Antibody substitutions against a Massilia glutathione peroxidase

Target, glutathione peroxidase from Massilia (possibly a single domain): MNDTATLPPLPDRLSIDPSSPFHNRDVFQHDIGIRFNDKDRTDVEEYCLSEGWIKVAAGKTLDRKGRPMLIKLKGKVEAFYK

Starting antibody Fv: VH: QVQLQESGPGLVKPSETLSLTCTVSGFSMSDPNIHWVRQAPGKGLEWLGVIQEEGITTYNTPFTSRLTISVDTSKNQFSLKLSSVTAADTAVYYCARRGLMSMNHWGQGTLVTVSS VL: EIVLTQSPDFQSVTPKEKVTITCRASQSVDFRLHWYQQKPDQSPKLLIKHAVVLLSGIPSRFSGSGSGTDFTLTINSLEAEDAATYYCQQDMILPLTFGQGTKLEIK

A model of the two together, with the target as the first chain:
Amino acid sequence: MNDTATLPPLPDRLSIDPSSPFHNRDVFQHDIGIRFNDKDRTDVEEYCLSEGWIKVAAGKTLDRKGRPMLIKLKGKVEAFYK
Amino acid sequence: QVQLQESGPGLVKPSETLSLTCTVSGFSMSDPNIHWVRQAPGKGLEWLGVIQEEGITTYNTPFTSRLTISVDTSKNQFSLKLSSVTAADTAVYYCARRGLMSMNHWGQGTLVTVSS
Amino acid sequence: EIVLTQSPDFQSVTPKEKVTITCRASQSVDFRLHWYQQKPDQSPKLLIKHAVVLLSGIPSRFSGSGSGTDFTLTINSLEAEDAATYYCQQDMILPLTFGQGTKLEIK
Repeated sequence: MNDTATLPPLPDRLSIDPSSPFHNRDVFQHDIGIRFNDKDRTDVEEYCLSEGWIKVAAGKTLDRKGRPMLIKLKGKVEAFYK
Repeated sequence: QVQLQESGPGLVKPSETLSLTCTVSGFSMSDPNIHWVRQAPGKGLEWLGVIQEEGITTYNTPFTSRLTISVDTSKNQFSLKLSSVTAADTAVYYCARRGLMSMNHWGQGTLVTVSS
Repeated sequence: EIVLTQSPDFQSVTPKEKVTITCRASQSVDFRLHWYQQKPDQSPKLLIKHAVVLLSGIPSRFSGSGSGTDFTLTINSLEAEDAATYYCQQDMILPLTFGQGTKLEIK
């Protein structure tokens, strides 16, 4: 009965790639933010809170010209709804 | 909440510089990811450029010689300047923030008319 | 530069009918294709991100599909308020590019 607009819990691991087993459409219908080492990031493609890492494209943070390889950056990760 | 609001003159004379401001709130200025997009009356959307972390800018190729995008973090403002304007630069100008996944926050747009 | 070509450019549609809009990319954009709705005198409104993710607050009659180069926006049962122009947009490669738009009108 109750499908009120409560936000789903943010998962421990989350990927923007719809083909990933860590993708979550219910989460992504909402606006979320990621903070890495206390700095907001808009270039995060996957995170894991418990292991403390994010994955971003190698090279410039917003220029993805044919760069499928992701690199893992370890540190403090926070995820939150905006 | 993320909010963006464009402001600037409604009218600019040919050959002069069009100057716009995007005032923002609701996100950290350390990773702004602010894009400018324009739309000529009755036409489609045209991406102009982006300003990212550390003030790094990328401009669409036709605009590289005329366009400057900048930030004033103390005022939570981004600026767009387009020099040497012509009637072809008449458009509604938008600022938009690309969040984690997409350009999901847009200003309301401001019309700039280039006319004598 | 990635060119996005939408089809059709224009369609006049009866309410309750199904509408399909396509977007073809000149090279793969993987899943990085988004759909916007724009009504007259309004800013674009994001409907669907990453080809398939419907945003909160967007009616469930909207859906997206596709990957790579061929993408589709579907309105399952058109409502009068869906009269608008629809754009696809990719953010795989700078410069960001938009399709030319598809205008939907109510018959």

The site combines nonpolar residues (I16, P18, F28, I32, I34, V44) with polar and charged ones, including D31 and much of the stretch from K39 to E45. Binder residues carry H: for the heavy chain or L: for the light chain, and target residues have no prefix. Numbering runs sequentially along each chain.

All structures and binding changes here come from computer predictions of each variant's interface, not from measurements. Each round modifies the reference, the best design so far.

1. Problem: H:D31 rests against R41 and T42, both it and H:N33 hydrogen-bond to T42, H:N104 hydrogen-bonds to D31, and L:H50 contacts I16. What does H:D31I/H:N33S/H:N104R/L:H50A do?
Solution: It is predicted to weaken binding greatly and is dropped. The binder shifts, and although H:R104 reaches D31 and the Q29 backbone, the other new residues only graze the target. Losing the T42 hydrogen bonds is a plausible cause, but no substitution is tested alone.

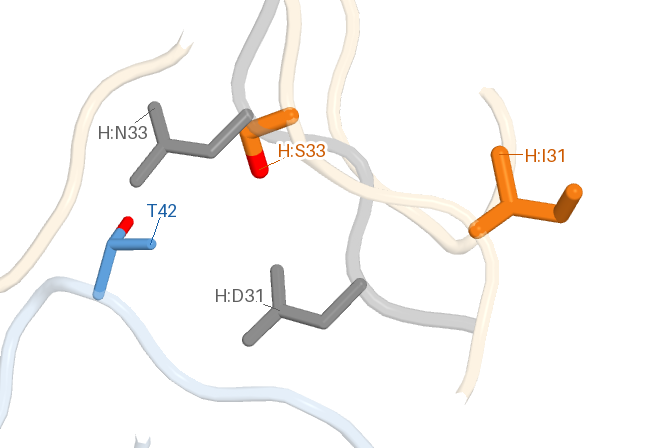
H:D31I/H:N33S near T42, with the old binder overlaid on the new pose, old side chains in gray, new ones in orange and target residues in blue. Here and below, any dashes link polar atoms that lie close in one sampled model; the discussion ignores those that don't recur across predictions.

2. Problem: H:S28 makes a backbone hydrogen bond to D40, while H:S30 skims K39 and D40, H:Q52 skims T61 and L62, and L:M92 skims R64. How does H:S28N/H:S30D/H:Q52I/L:M92W fare?
Solution: The predicted loss is large, so the reference stays. L:W92 meets P68, but H:N28 touches D40 without the hydrogen bond, and H:D30 and H:I52 have no lasting contact. The new nonpolar contact apparently cannot offset the other changes.

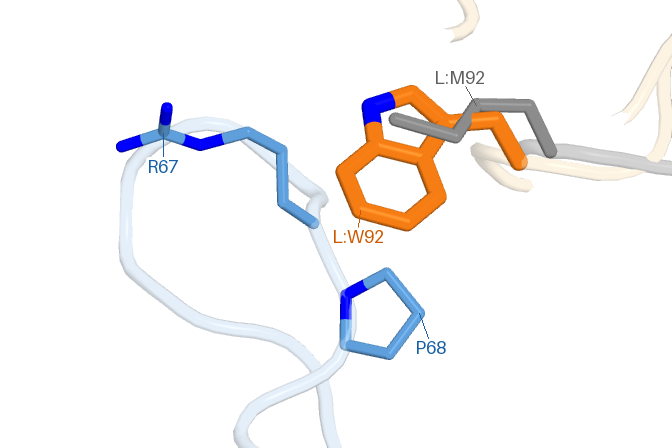
L:M92W beside R67 and P68.

3. Problem: H:R98 in CDR-H3 lies near the similarly positive R64. What follows from H:R98S?
Solution: The variant is a far poorer predicted binder and is discarded. Serine hardly reaches K82, the binder moves, and H:D31 trades its T42 hydrogen bonds for a salt bridge to K82 and a place beside the negative D40. Arginine may help position the loops despite the apparent repulsion.

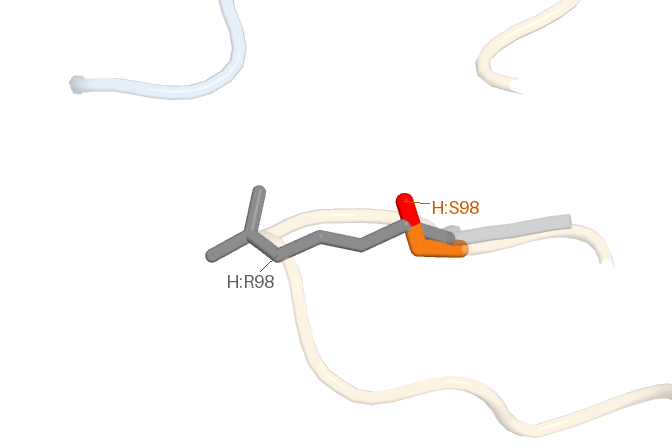
H:R98S, with the old binder overlaid on the new pose.

4. Problem: Framework residue L:K49 lies against F28 and hydrogen-bonds to its backbone. What is the effect of L:K49F?
Solution: Predicted binding is about the same, and lysine stays. Phenylalanine keeps the F28 contact without the hydrogen bond. In a shifted pose, H:M101 exchanges I16 for H30, L:D30 reaches R67, and H:N104 releases D31, so gains and losses may cancel.

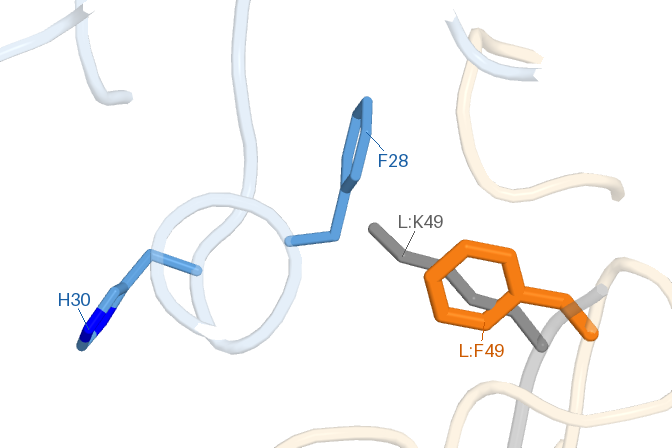
L:K49F beside target residues F28 and H30.

5. Problem: H:E53 in CDR-H2 just brushes T61. What does H:E53Y change?
Solution: It is computed to be neutral and is not kept. Tyrosine finds no stable partner, which may explain the result. Elsewhere, L:D30 gains R67 while H:H105 loses its hydrogen bond to D31.

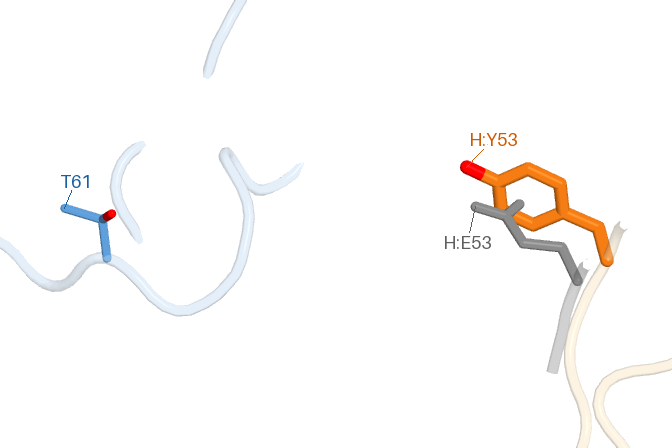
H:E53Y with T61.

6. Problem: H:Q52 lightly touches T61 and L62, and L:K49 holds F28. How does H:Q52L/L:K49S compare?
Solution: The pair is predicted to weaken binding and is dropped. H:L52 meets K60, but L:S49 loses the target, and the links from H:N104 to D31 and L:F31 to I16 disappear. Since phenylalanine is tolerated at L:49, serine may be too short to cover F28, though H:Q52L could contribute.

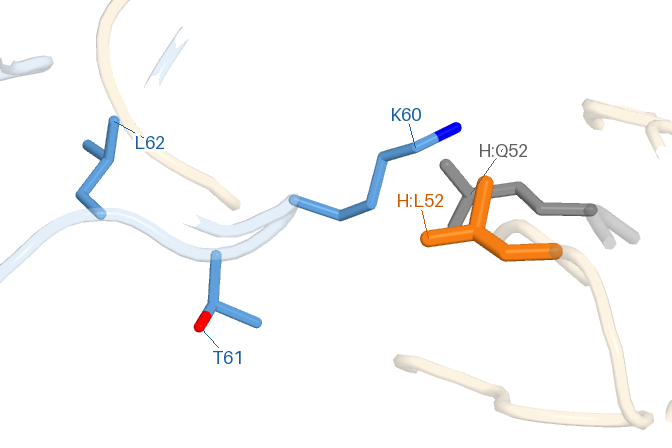
H:Q52L with K60, T61 and L62.

7. Problem: H:M101 in CDR-H3 contacts I16 and F28, while L:R32 in CDR-L1 forms a salt bridge with E45 and lies near R64. What does H:M101K/L:R32K do?
Solution: It is predicted to strengthen binding and becomes the reference. H:K101 keeps I16, L:K32 keeps the salt bridge without crowding R64, H:L100 gains a backbone hydrogen bond with T42, and L:D30 reaches R67. Less repulsion and a better-seated CDR-H3 may both help, but the two substitutions' effects cannot be separated.

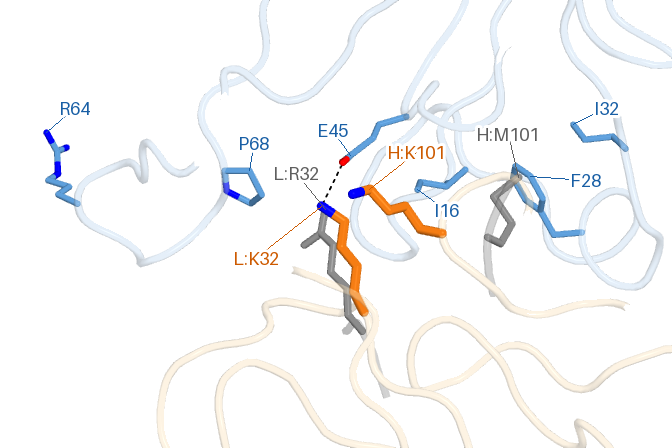
H:M101K/L:R32K among I16, F28, E45 and R64.

8. Problem: H:R97 sits near K82, L:F31 covers I16, D17 and P18, L:L55 grazes F28 and Q29, and L:S56 shares a backbone hydrogen bond with Q29. What comes of H:R97I/L:F31L/L:L55V/L:S56L?
Solution: It is computed to be highly unfavorable and is discarded. The complex cannot be modelled reliably, so contacts cannot show which substitution is responsible.

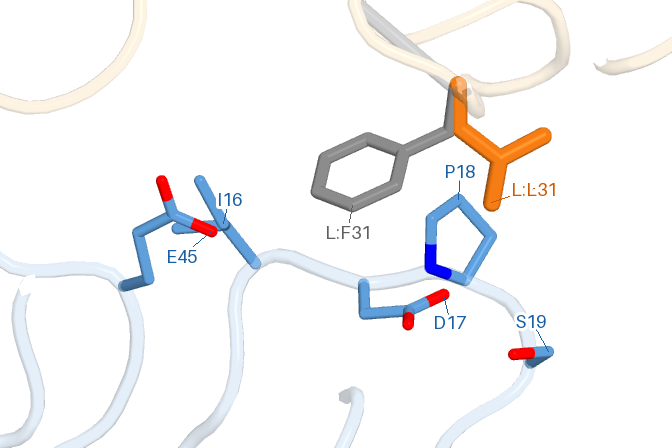
L:F31L overlaid on the earlier pose, near I16, D17 and P18.

9. Problem: H:R98 now makes only glancing contact with T42. How does H:R98M fare?
Solution: The result is a predicted loss, and arginine stays. Methionine also skims T42, but H:L100 loses its backbone hydrogen bond there. Both replacements at H:98 cost another residue its bonding to T42, suggesting that arginine supports the loop geometry.

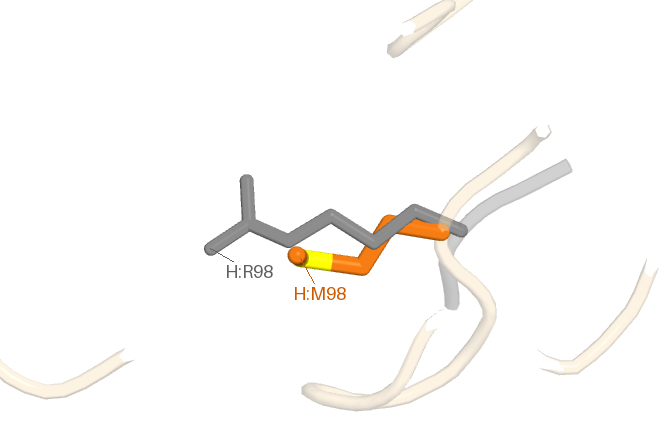
H:R98M in close-up.

10. Problem: H:E53 now lies at the edge of K39. What happens with H:E53R?
Solution: This better predicted binder becomes the reference. H:R53 forms a salt bridge with D43, while H:D31 gains contact with R41 and H:K101 with E45. Pairing with D43, which neither glutamate nor tyrosine achieves, probably outweighs repulsion from nearby R41.

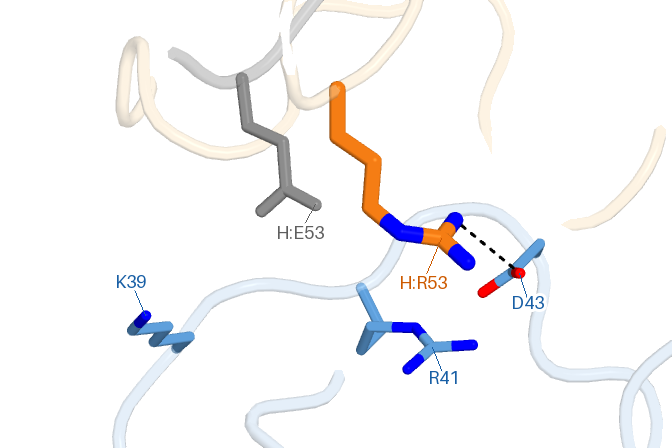
H:E53R with K39, R41 and D43.

11. Problem: L:M92 in CDR-L3 rests on R67 and P68. What does L:M92F do?
Solution: Predicted binding is essentially unchanged, so methionine stays. Phenylalanine touches the same residues, suggesting that either nonpolar side chain can cover this surface.

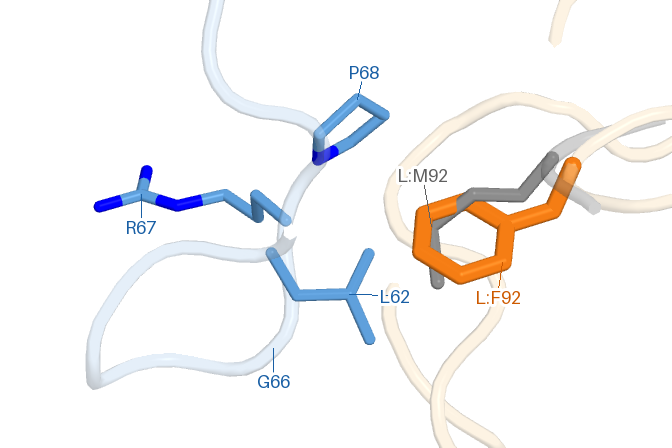
L:M92F with L62, G66, R67 and P68.

12. Problem: H:S30 grazes D40, H:I34 has no regular target contact, H:G99 grazes T42, and L:F31 covers I16, D17 and P18. How does H:S30D/H:I34V/H:G99N/L:F31H compare?
Solution: The set is computed to be favorable and is carried forward. H:N99 hydrogen-bonds to D31 and the I32 backbone and lies against T42, although H:H105 releases D31. H:D30 remains peripheral, H:V34 stays off the target, and L:H31 retains only P18. The asparagine amide offers bonds that a glycine lacks and is a plausible contributor, though it is not isolated.

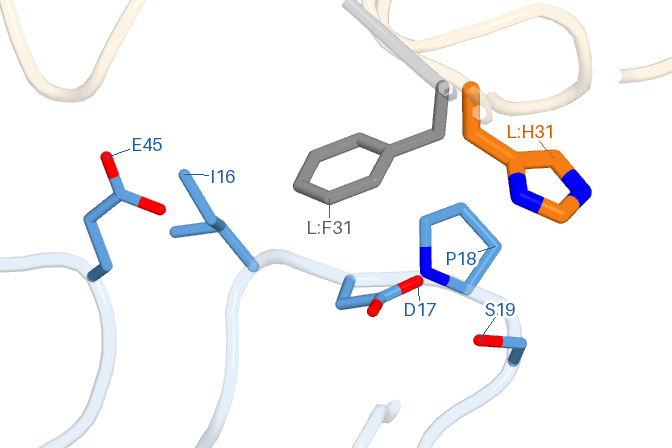
L:F31H near I16, D17 and P18.

13. Problem: H:D30 in CDR-H1 brushes K39 and D40. What is the effect of H:D30N?
Solution: The prediction hardly moves, and the reference stands. Asparagine makes the same faint contacts, so charge here seems unimportant. New contacts from H:L100 to I34 and L:M92 to P68 bring no evident benefit.

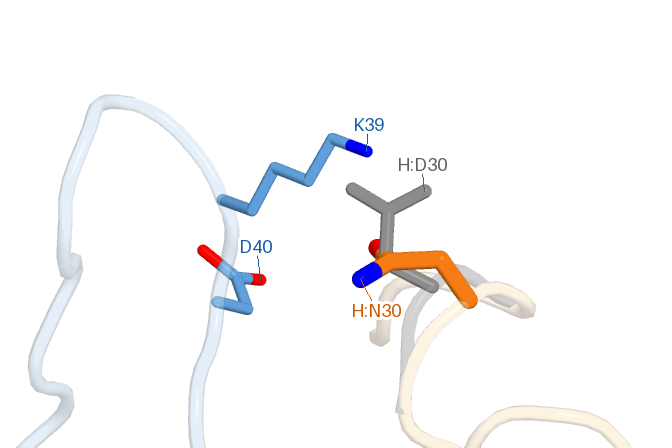
H:D30N beside K39 and D40.

14. Problem: H:L100 in CDR-H3 nestles against I32, T42 and V44 and bonds backbone to backbone with T42. What follows from H:L100R?
Solution: A large predicted loss keeps leucine in place. No dependable pose emerges, but the leucine's largely nonpolar surroundings would probably accommodate a long, charged side chain poorly.

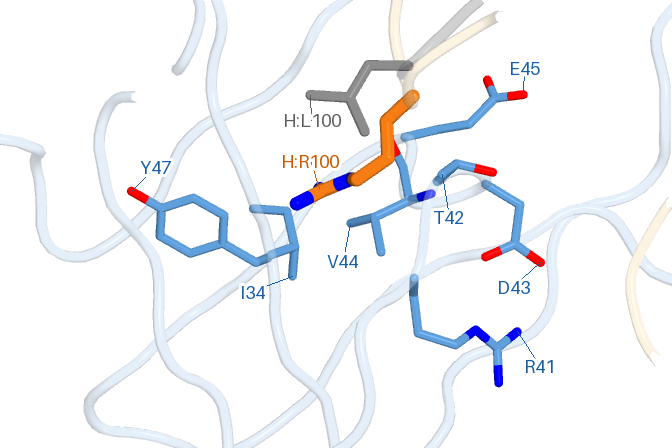
H:L100R overlaid on the earlier pose, near I34, T42 and V44.

15. Problem: H:S28 contacts D40, H:L100 contacts I32, T42 and V44, L:K32 pairs with E45, and L:L55 skims Q29. What does H:S28K/H:L100V/L:K32R/L:L55N do?
Solution: It is predicted to weaken binding and is dropped. H:V100 keeps the backbone bond but loses leucine's packing, and H:K28 still touches D40 but approaches the positive R35. L:R32 keeps E45 and L:N55 grazes D31, while H:N99 and H:N104 lose their bonds to D31. Valine's shorter reach and those lost bonds are plausible causes, neither tested separately.

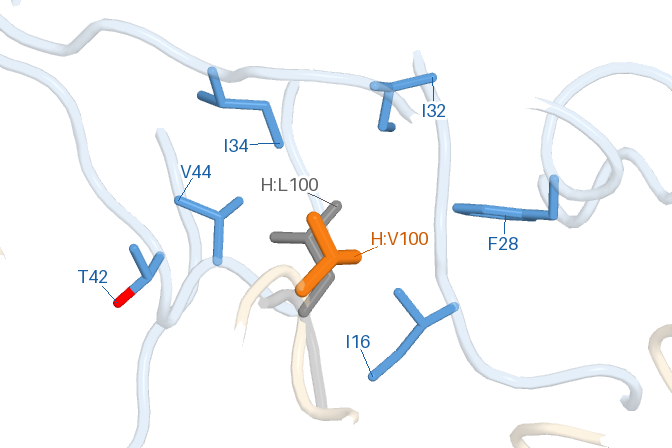
H:L100V among I32, I34, T42 and V44.

16. Problem: H:N99 hydrogen-bonds to D31 and the I32 backbone and touches T42. How does H:N99R fare?
Solution: It is a comparable predicted binder, and asparagine stays. Arginine preserves the I32 and T42 contacts and forms a salt bridge with D31, but it also presses against the positive K82, which may cancel the benefit.

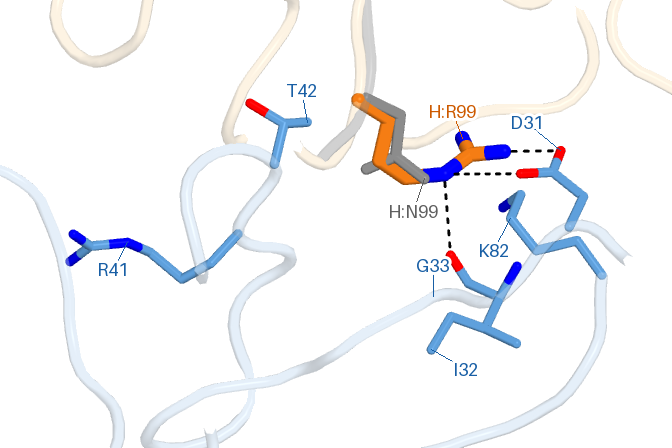
H:N99R with target residues D31, I32, T42 and K82.

The best design is the reference from round 12, a far better predicted binder than the start. It carries H:S30D/H:I34V/H:E53R/H:G99N/H:M101K/L:F31H/L:R32K, and its interface is modelled with confidence.

Final design: VH: QVQLQESGPGLVKPSETLSLTCTVSGFSMDDPNVHWVRQAPGKGLEWLGVIQREGITTYNTPFTSRLTISVDTSKNQFSLKLSSVTAADTAVYYCARRNLKSMNHWGQGTLVTVSS VL: EIVLTQSPDFQSVTPKEKVTITCRASQSVDHKLHWYQQKPDQSPKLLIKHAVVLLSGIPSRFSGSGSGTDFTLTINSLEAEDAATYYCQQDMILPLTFGQGTKLEIK

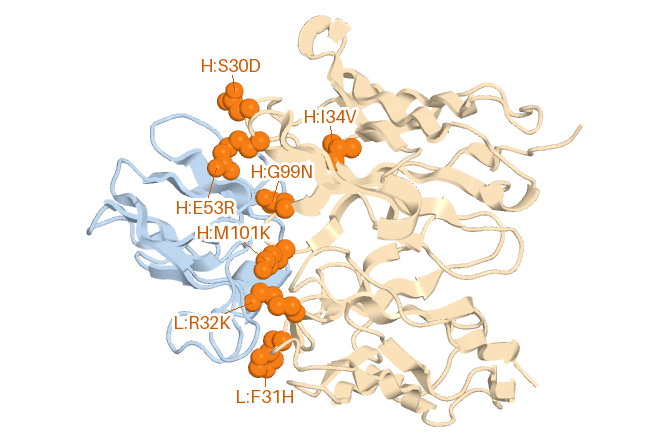
The whole final complex, with the target in pale blue, the binder in pale orange and side chains that differ from the start as orange spheres.

What does this target want from a binder? The predictions favor leucine at H:100 against I32 and V44, with hydrogen bonds to T42 from its backbone and from H:D31 and H:N33. Around that center, they favor partners for the target's acids: arginine at H:53 for D43, lysines at H:101 and L:32 for E45, and hydrogen-bond donors at H:99 (asparagine or arginine) and H:104 for D31. On the light chain, they accept lysine or phenylalanine at L:49 to cover F28, and methionine or phenylalanine at L:92.

The predictions disfavor arginine at H:100 and, less certainly, shorter side chains there or at L:49. They also disfavor exchanging H:R98 for serine or methionine: a residue with little direct contact may still hold its neighbors where they can bond to the target.